# Designing a minibinder for FliH

An oily surface bordered by charges poses a double problem: a binder has to cover the nonpolar side chains closely while giving the polar ones acceptable partners. This site on FliH, a flagellar assembly protein from Bacillaceae, is such a surface, and the binder is a 74-residue miniprotein with three helices. All structures and binding outcomes here come from computer prediction, and none has been measured experimentally.

Target sequence: MERTSLSNVIRVSTELSKKRAIGIQEIKQDLPSVSETVSETEVEKTLLDESKQLVAQANREAESILLEARARAKQIEVELAERATQLEQQWEERKLQAQSEGYETGFSAGESQALSIYEGKLTEAHHLLEQAQDQVEQSIVKNEPFLIELVLSIVRRVLKSELEHEGILATMVAQILQEVKDMELVKVYVHPSWYKKLVHSKEELQQQLPACQDFRIIPDGQRNETECVIVTNAGRLDASLDTQLLELKQQLTRVIGKDYVETTN

Starting binder: SDAEAARRIAAGAPATPQERADAEVLRALLPILRALERRMRRRGPSSRQAGLRRRMLLFIIEPLQRFVDYVEEH

Modelled complex:
């Protein structure tokens, strides 16, 4: 049906052309009078007026087309200006967001790197300190075991003088008691001379033994003046000063002797 | 005697030549004692007696340092 529509339009147009050709119904054999000759001047004037109106209409249509084109162009310019403004605002927002995100990322990365470098520097400093301590120990080794004995005799002399003070002696016993603070029974055996110095501190010392139910300081005249033995429900500890200095001597000799021998080999 | 030395030091008397010599030796020793104490602390004690050894070393350092400081002031 639709395909015959185009064919019908062509046929109808063709049919109209034939009817105009056939529709010559006027027989124009009219003899002209004087008045009809005067009509020729009016026909020319009418045709001129119609020509002027046709040109004026064409000019008005042309102006209308130009006005519409200019309005359309102006509308496009406004729309483009608005888009440009919107894009500039969006670009500025993205720029500010990217700057903020870049700063935050950079700050976080810098903070993490600084912490990592700091931790590495602390580890290196600790290692260098240990090396410096070892170098001092090596200097002593080169001067023979005799010097170790001399050093310990000086230590013993200074410590015996310091321990005449009852506050310092009480501090020593307090350190010893830290190793037995979980015991229920603690007996401290000392020479009577140290007992006299410690008896005034007994309650202070007992406060450092929260688990202890029976704390005693026992004077024993058979003990050496620097002897100190701790007896607990789990066994005994030798806290005598001479024992501790002998153990220190052995520690110094092992550290110093091993490093010197291994280095020369 | 030990009591006489303690009384002199408590009174702030000038350091004797012997005390100056002792202080020189102890000044060199103290860093080594501190290093030993730190090594023992890191390892941890294997027994109560070993723990006592570390605590006694820590105790010993204090009066030795105090003696060295006394000699330097006097």
């Amino acid at each position: 049906m639709e395909r015959t529509s185009l064919s019908n339009v062509i046929r109808v147009s063709t049919e109209l052309s034939k009817k105009r050709a056939i529709g010559i119904q006027e027989i124009k054999q009219d003899l002209p009078s004087v008045s009809e000759t005067v009509s020729e001047t009016e026909v020319e004037k009418t045709l001129l007026d119609e020509s002027k109106q046709l040109v004026a209409q064409a000019n008005r249509e042309a102006e209308s087309i130009l006005l519409e084109a200019r309005a359309r162009a102006k509308q496009i310019e406004v729309e483009l200006a608005e888009r440009a403004t919107q894009l500039e605002q969006q670009w500025e927002e993205r720029k500010l967001q990217a700057q903020s995100e870049g700063y935050e990322t950079g700050f976080s990365a810098g903070e993490s790197q600084a912490l990592s470098i700091y931790e590495g520097k602390l580890t290196e400093a600790h290692h260098l300190l240990e090396q410096a301590q070892d170098q001092v120990e090596q200097s002593i080794v080169k001067n023979e075991p005799f010097l170790i004995e001399l050093v310990l005799s000086i230590v013993r002399r200074v410590l015996k003088s310091e321990l005449e003070h009852e506050g310092i002696l009480a501090t020593m016993v307090a350190q010893i008691l830290q190793e037995v603070k979980d015991m229920e029974l603690v007996k401290v055996y000392v020479h009577p001379s140290w007992y006299k110095k410690l008896v005034h501190s007994k309650e202070e010392l007992q406060q450092q033994l929260p688990a202890c139910q029976d704390f005693r300081i026992i004077p024993d005249g058979q003990r050496n003046e620097t002897e100190c033995v701790i007896v607990t429900n789990a066994g005994r500890l030798d806290a005598s000063l001479d024992t501790q200095l002998l153990e220190l001597k052995q520690q110094l000799t092992r550290v110093i002797g091993k490093d010197y021998v291994e280095t020369t080999n | 005697s030990d009591a006489e030395a303690a009384r002199r030091i408590a009174a702030g008397a000038p350091a004797t030549p012997q005390e100056r010599a002792d202080a020189e030796v102890l000044r060199a020793l103290l860093p080594i004692l501190r290093a030993l104490e730190r090594r023992m602390r890191r390892r941890g004690p294997s027994s109560r007696q070993a723990g006592l050894r570390r605590r006694m070393l820590l105790f010993i350092i204090e009066p030795l340092q105090r003696f060295v400081d006394y000699v330097e002031e006097h």

Below, residues numbered up to 74 belong to the binder, and those with higher numbers belong to the target. Each mutant is built on and compared with the baseline, the best design so far.

## Helices 2 and 3 near the target's Glu247 and Gln251

What does Gln49Arg do in helix 3?

Result: It outperforms the starting design in silico and becomes the baseline. Gln49 hydrogen-bonds to the backbone of the target's Asp238, whereas Arg49 forms a salt bridge with Glu247. The binder's Arg53 already pairs with that glutamate, so the site appears to welcome additional positive charge.

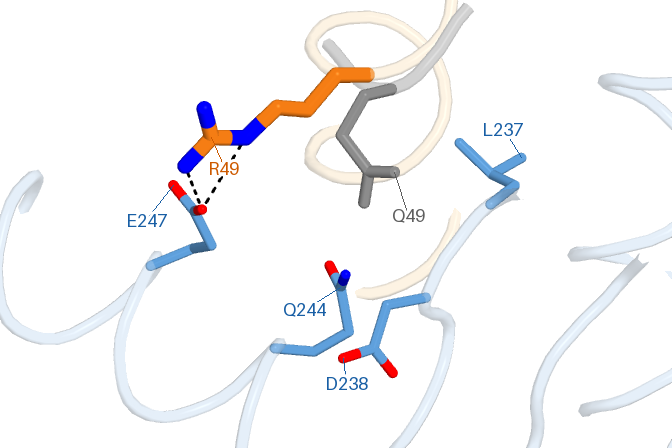
Gln49Arg, with the old side chain in gray, the new one in orange, and target residues including Asp238 and Glu247 in blue. Each close-up shows one of several predicted models, with close polar atoms joined by dashes; the text counts only contacts that most of the models share.

How does Leu36Asn, in helix 2, compare?

Result: The mutation is predicted to diminish binding and is dropped. Leu36 rests against the target's Gln251, and Asn36 adds a hydrogen bond to it. However, the binder's Met40 leaves Gln251, and helix 1 loses polar links to Lys160 and Ser161. The new bond may not repay the loss of a nonpolar side chain.

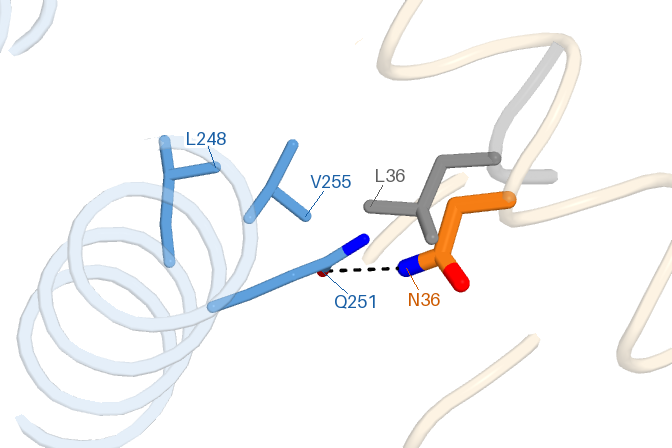
Leu36Asn beside the target's Leu248, Gln251 and Val255.

What happens with Leu52Lys in helix 3?

Result: This mutant comes out far behind in the prediction and is discarded. Leu52 nestles among the target's Ile176, Ala239 and Gln244, while Lys52 gives up those contacts and only grazes Glu247. A charged amine is costly to bury, which probably explains why it leaves this largely nonpolar pocket.

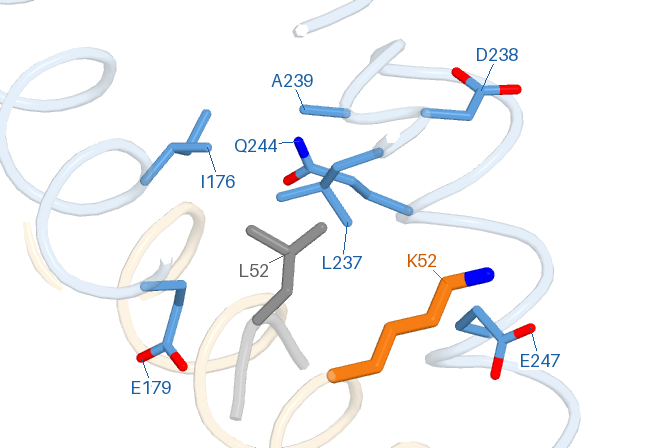
Leu52Lys with target residues including Ile176, Ala239, Gln244 and Glu247.

And Ile32Tyr/Gly51Lys, spanning helices 2 and 3?

Result: The pair is computed to be unfavorable, so the baseline stands. Both original residues scarcely reach the target. Tyr32 lies against Leu252 and Val255 and hydrogen-bonds to the Gln251 backbone, while Lys51 meets Glu179 without a salt bridge. Meanwhile, Val25 loses Val151 and Met40 loses Gln251. The added bulk may unsettle helix 2, but neither mutation can be singled out.

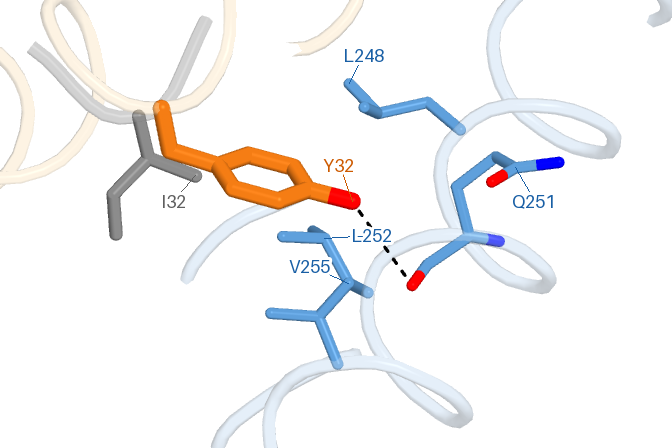
Ile32Tyr near the target's Leu248, Gln251, Leu252 and Val255.

## Helix 1 and other positions around the site

What if Leu36Asn is joined by a helix 1 mutation, as Ile9Arg/Leu36Asn?

Result: Predicted binding is about unchanged, and neither mutation is kept. Ile9 only brushes the target's Ser161, whereas Arg9 hydrogen-bonds to it and forms a salt bridge with Glu162. Asn36 again bonds to Gln251. Since Leu36Asn alone falls behind this same baseline, the arginine seems to offset its cost.

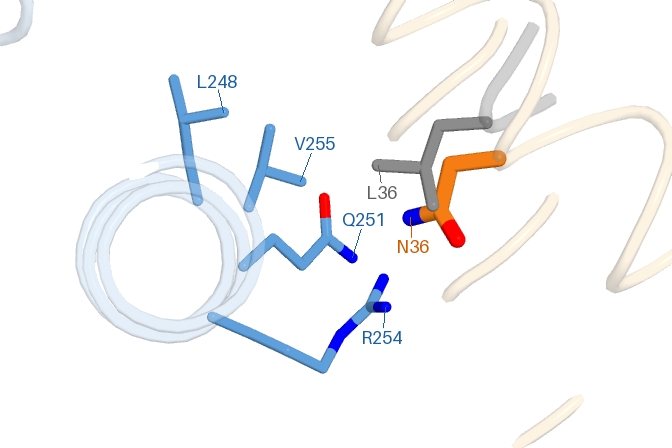
Leu36Asn, one mutation of the pair, with the target's Leu248, Gln251, Arg254 and Val255.

Does the added hydroxyl of Phe59Tyr matter in helix 3?

Result: The mutant underperforms in silico and is set aside. Phe59 sits among the target's Leu163, Ile168, Thr171 and Met172. Tyr59 gains a hydrogen bond to the Ile168 backbone but loses contact with Leu163. Accommodating the hydroxyl may draw the ring away from part of this oily pocket.

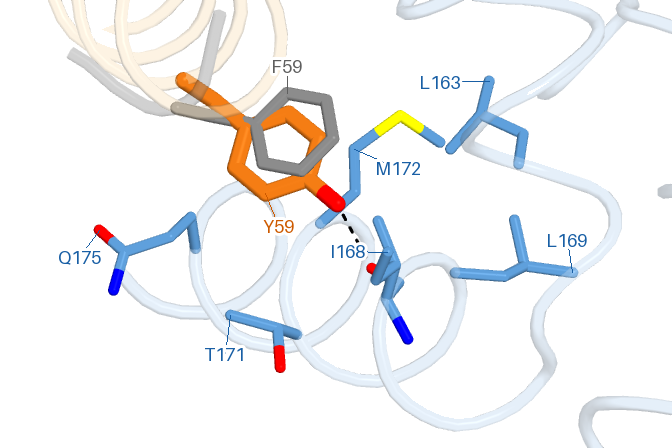
Phe59Tyr among target residues including Leu163, Ile168, Thr171 and Met172.

What comes of Asp2Ser/Ala5Tyr at the start of helix 1?

Result: The prediction comes out level, leaving the baseline in place. Ser2 removes a negative charge close to the target's Glu164, but also sacrifices the salt bridge from Asp2 to Lys160. Tyr5 leans on Ser161, which Ala5 hardly reaches, while Ala6 loses its contacts. These gains and losses plausibly cancel.

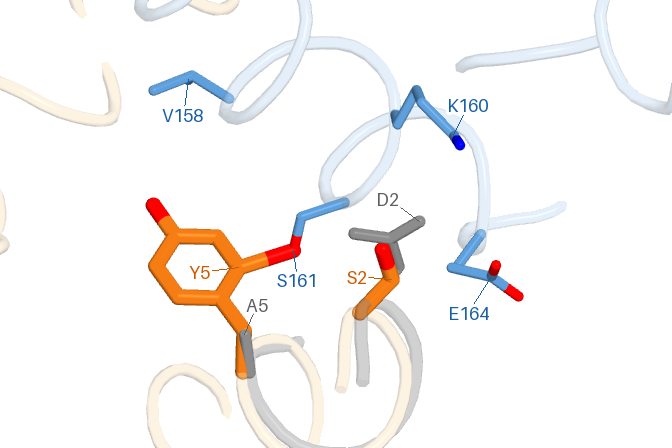
Asp2Ser/Ala5Tyr near the target's Lys160, Ser161 and Glu164, with the old binder laid onto the new pose.

How about His74Gln at the binder's C-terminus?

Result: It is computed to be roughly neutral and is not retained. Neither side chain makes lasting contact with the target, so there is little at the interface for the swap to alter.

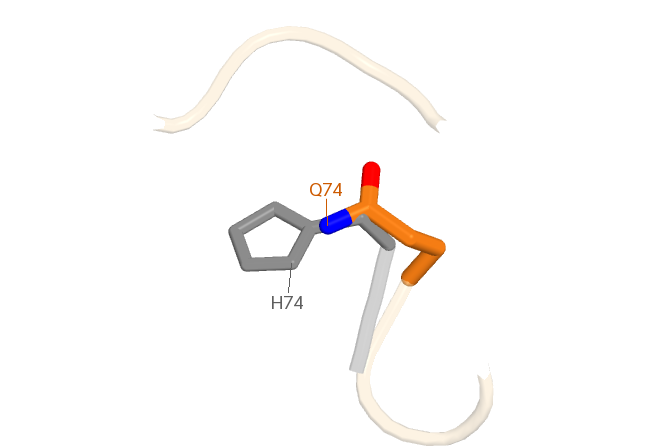
His74Gln, with the old binder laid onto the new pose and no target residue close enough to draw.

How does Ile9Arg/Glu24Leu fare across helices 1 and 2?

Result: The pair is predicted to boost binding, and both mutations join Arg49 in the baseline. Arg9 again replaces a glancing contact with a hydrogen bond to Ser161 and a salt bridge to Glu162. Position 24 has no persistent target contact as either residue. The arginine is the likelier contributor, given its earlier showing alongside Asn36, although an indirect effect of Leu24 remains possible.

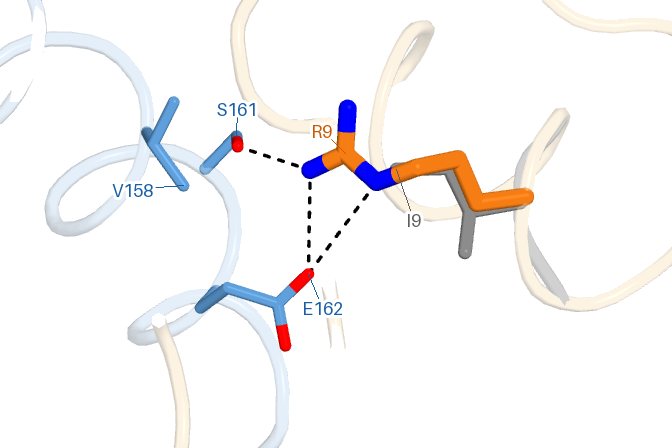
Ile9Arg with the target's Val158, Ser161 and Glu162, the old binder laid onto the new pose.

What is the effect of Ala6Ser/Arg9Lys, both in helix 1?

Result: This mutant comes out behind in the prediction and is not adopted. Ser6 trades alanine's contact with Glu164 for a hydrogen bond to His165. Lys9 keeps the Glu162 salt bridge but loses the bond to Ser161, and Asp2 no longer pairs with Lys160. Arginine's broad guanidinium group may serve two partners better than lysine's amine can, though Ser6 could also be responsible.

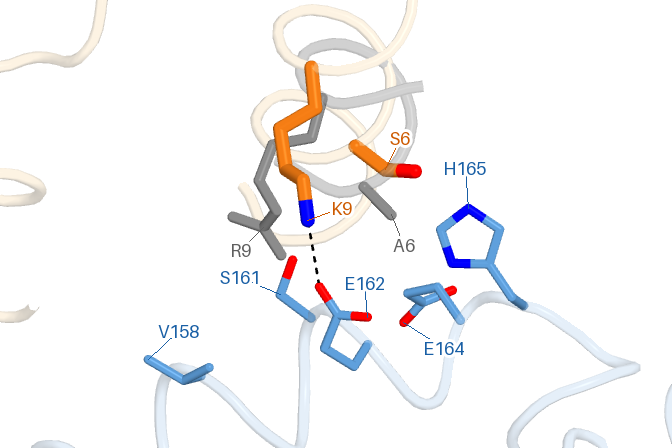
Ala6Ser/Arg9Lys beside target residues including Ser161, Glu162, Glu164 and His165.

## Positions 36, 52 and 56 and their surroundings

What do the larger side chains of Ala6Arg/Leu36Phe bring?

Result: Together they are computed to be unfavorable, and both are dropped. Arg6 forms a salt bridge with Glu162 in place of alanine's contact with Glu164. Leu36 only skims Leu248 and Gln251 in this baseline, whereas Phe36 presses on both, plus Leu252 and Val255. Yet the Asp2–Lys160, Met40–Gln251 and Leu52–Gln244 contacts disappear. Either larger residue might be disturbing the fit elsewhere.

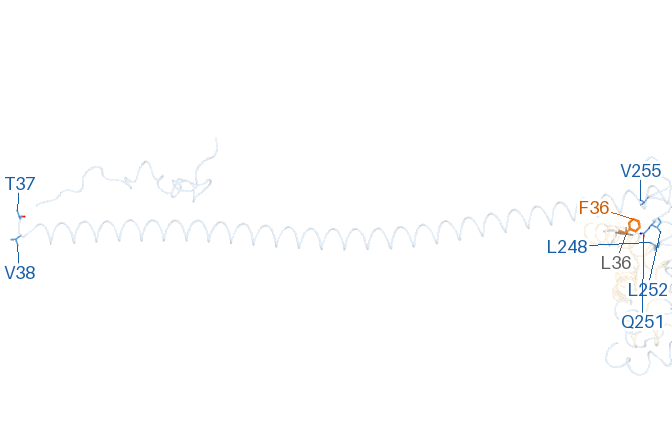
Leu36Phe with target residues including Leu248, Gln251, Leu252 and Val255.

Where does Arg34Met/Met56Leu, in helices 2 and 3, leave the design?

Result: It underperforms by a wide margin in silico and is discarded. Position 34 has no stable target contact before or after. Met56 touches Met172, Ile176 and Gln244, but the shorter, branched Leu56 no longer reaches Met172. That suggests a pocket suited to methionine's length and flexibility, although Arg34Met might affect the binder's own fold.

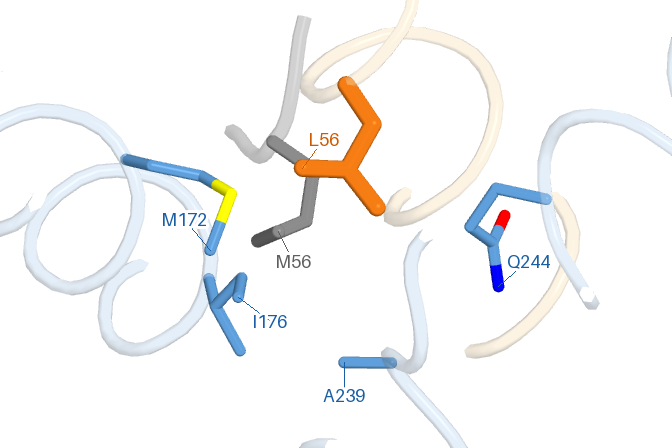
Met56Leu with the target's Met172, Ile176, Ala239 and Gln244.

How does Leu36Asn behave now that the baseline carries Arg9 and Leu24?

Result: Once more it is predicted to diminish binding, so Leu36 stays. Asn36 turns a light touch on Leu248 and Gln251 into a hydrogen bond to Gln251. As in the earlier single mutant, Met40 loses Gln251 and Asp2 loses its salt bridge. The repetition strengthens the inference that a small polar residue suits this mostly nonpolar stretch less well than leucine.

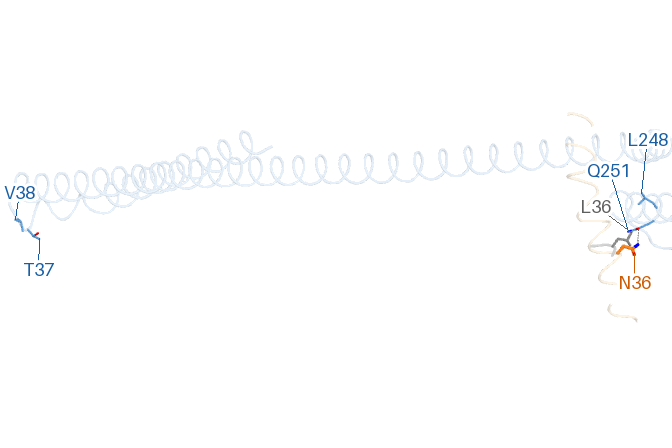
Leu36Asn with target residues including Leu248 and Gln251.

What follows from Leu52Trp/Pro63Trp in helix 3?

Result: The pair is computed to be strongly unfavorable and goes no further. Trp52 leaves Ile176, Ala239 and Gln244 for Glu179, Val180 and Leu237. Trp63 meets Ile168 instead of proline's partners, Leu159 and Glu162. The whole binder shifts, and Arg53 no longer lies against Glu247. One or both rings are probably too large for their places.

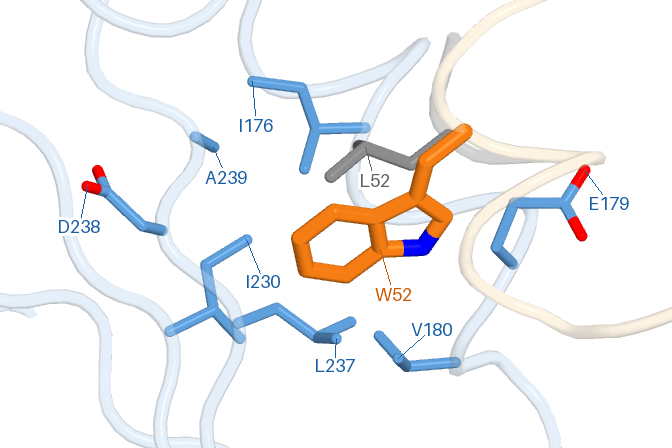
Leu52Trp among target residues including Ile176, Glu179, Val180, Leu237 and Ala239.

## Along helix 2 and across to helix 3

What does Leu24Ile/Met40Phe change in helix 2?

Result: The mutant performs much like the baseline in silico and is not carried forward. Position 24 still makes no sustained target contact, and Phe40 rests on Gln251 as Met40 does. This spot appears to accept either nonpolar shape.

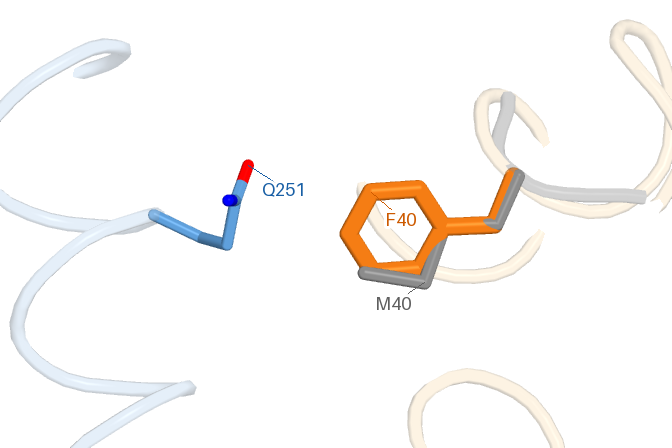
Met40Phe beside the target's Gln251.

How does Arg39Ser/Pro63Val, in helices 2 and 3, turn out?

Result: It comes out ahead in the prediction, and both mutations enter the baseline. Arg39 grazes Val255, while Ser39 has no regular target partner. Val63 keeps proline's contacts with Leu159 and Glu162. Elsewhere, Asp2 gains a backbone hydrogen bond to Ser161 and some packing is lost, so the contacts do not clearly explain the gain. Valine restores a backbone NH and may steady helix 3, but neither mutation is tested alone.

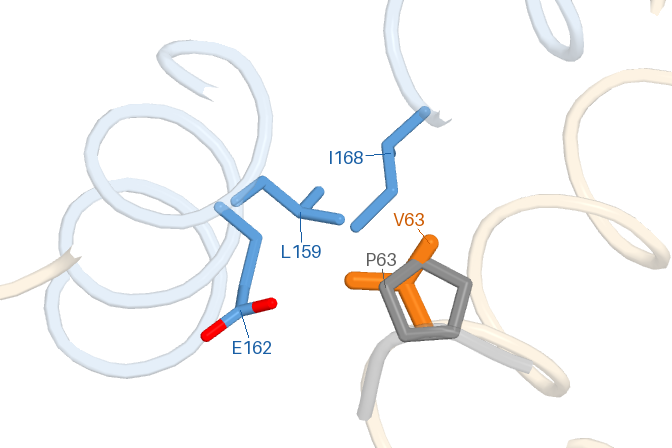
Pro63Val with the target's Leu159, Glu162 and Ile168.

What about Val25Leu/Leu57Ile, which swaps nonpolar residues in helices 2 and 3?

Result: Computed binding is essentially the same, and the baseline is unchanged. Leu25 keeps Ile154 but exchanges Val151 for Val136. Ile57 settles against Leu248, which Leu57 only brushes. Ala28 and Ile32 gain contacts while Leu26 and Met40 lose some, suggesting that the packing is redistributed with little net effect.

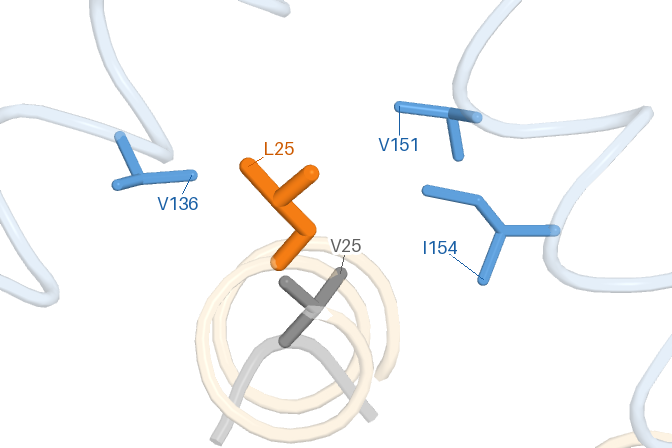
Val25Leu with the target's Val136, Val151 and Ile154.

## The whole interface

The best design carries Ile9Arg/Glu24Leu/Arg39Ser/Gln49Arg/Pro63Val. It far outperforms the starting binder in silico, and its interface is predicted with confidence.

Final binder: SDAEAARRRAAGAPATPQERADALVLRALLPILRALERSMRRRGPSSRRAGLRRRMLLFIIEVLQRFVDYVEEH

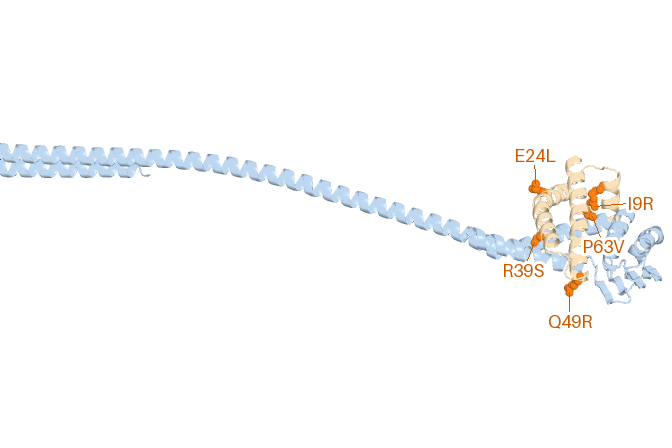
The final complex, with the target in pale blue, the binder in pale orange and side chains that differ from the start as orange spheres.

## What the predictions favor at this site

The predictions favor a closely fitted nonpolar core on helix 3: Leu52 against the target's Ile176 and Ala239, Met56 reaching Met172, and Phe59 in the pocket lined by Leu163 and Ile168. Compact valine suits position 63, though that evidence comes from a paired change. Ile60, Leu64 and Phe67, together with Val25, Leu26, Leu29 and Leu33 on helix 2, extend the nonpolar face. Leucine is the preferred residue among those tried at 36, while positions 25, 40 and 57 seem to tolerate other nonpolar shapes.

Around that core, the predictions favor complementary charges, most clearly Arg49 beside the target's Glu247 and probably Arg9 spanning Ser161 and Glu162. The modelled complex also pairs the binder's Arg48 with Asp182, Arg53 with Glu247, Arg55 with Glu179, Asp22 with Arg157 and Asp2 with Lys160.

The changes to avoid, by these predictions, are lysine at 52 and polar groups that offer a hydrogen bond at the expense of packing, as at 36 and 59. Paired mutants also argue for caution with leucine at 56 and with bulky aromatics at 32, 36, 52 and 63. A new contact is best judged together with the contacts it displaces.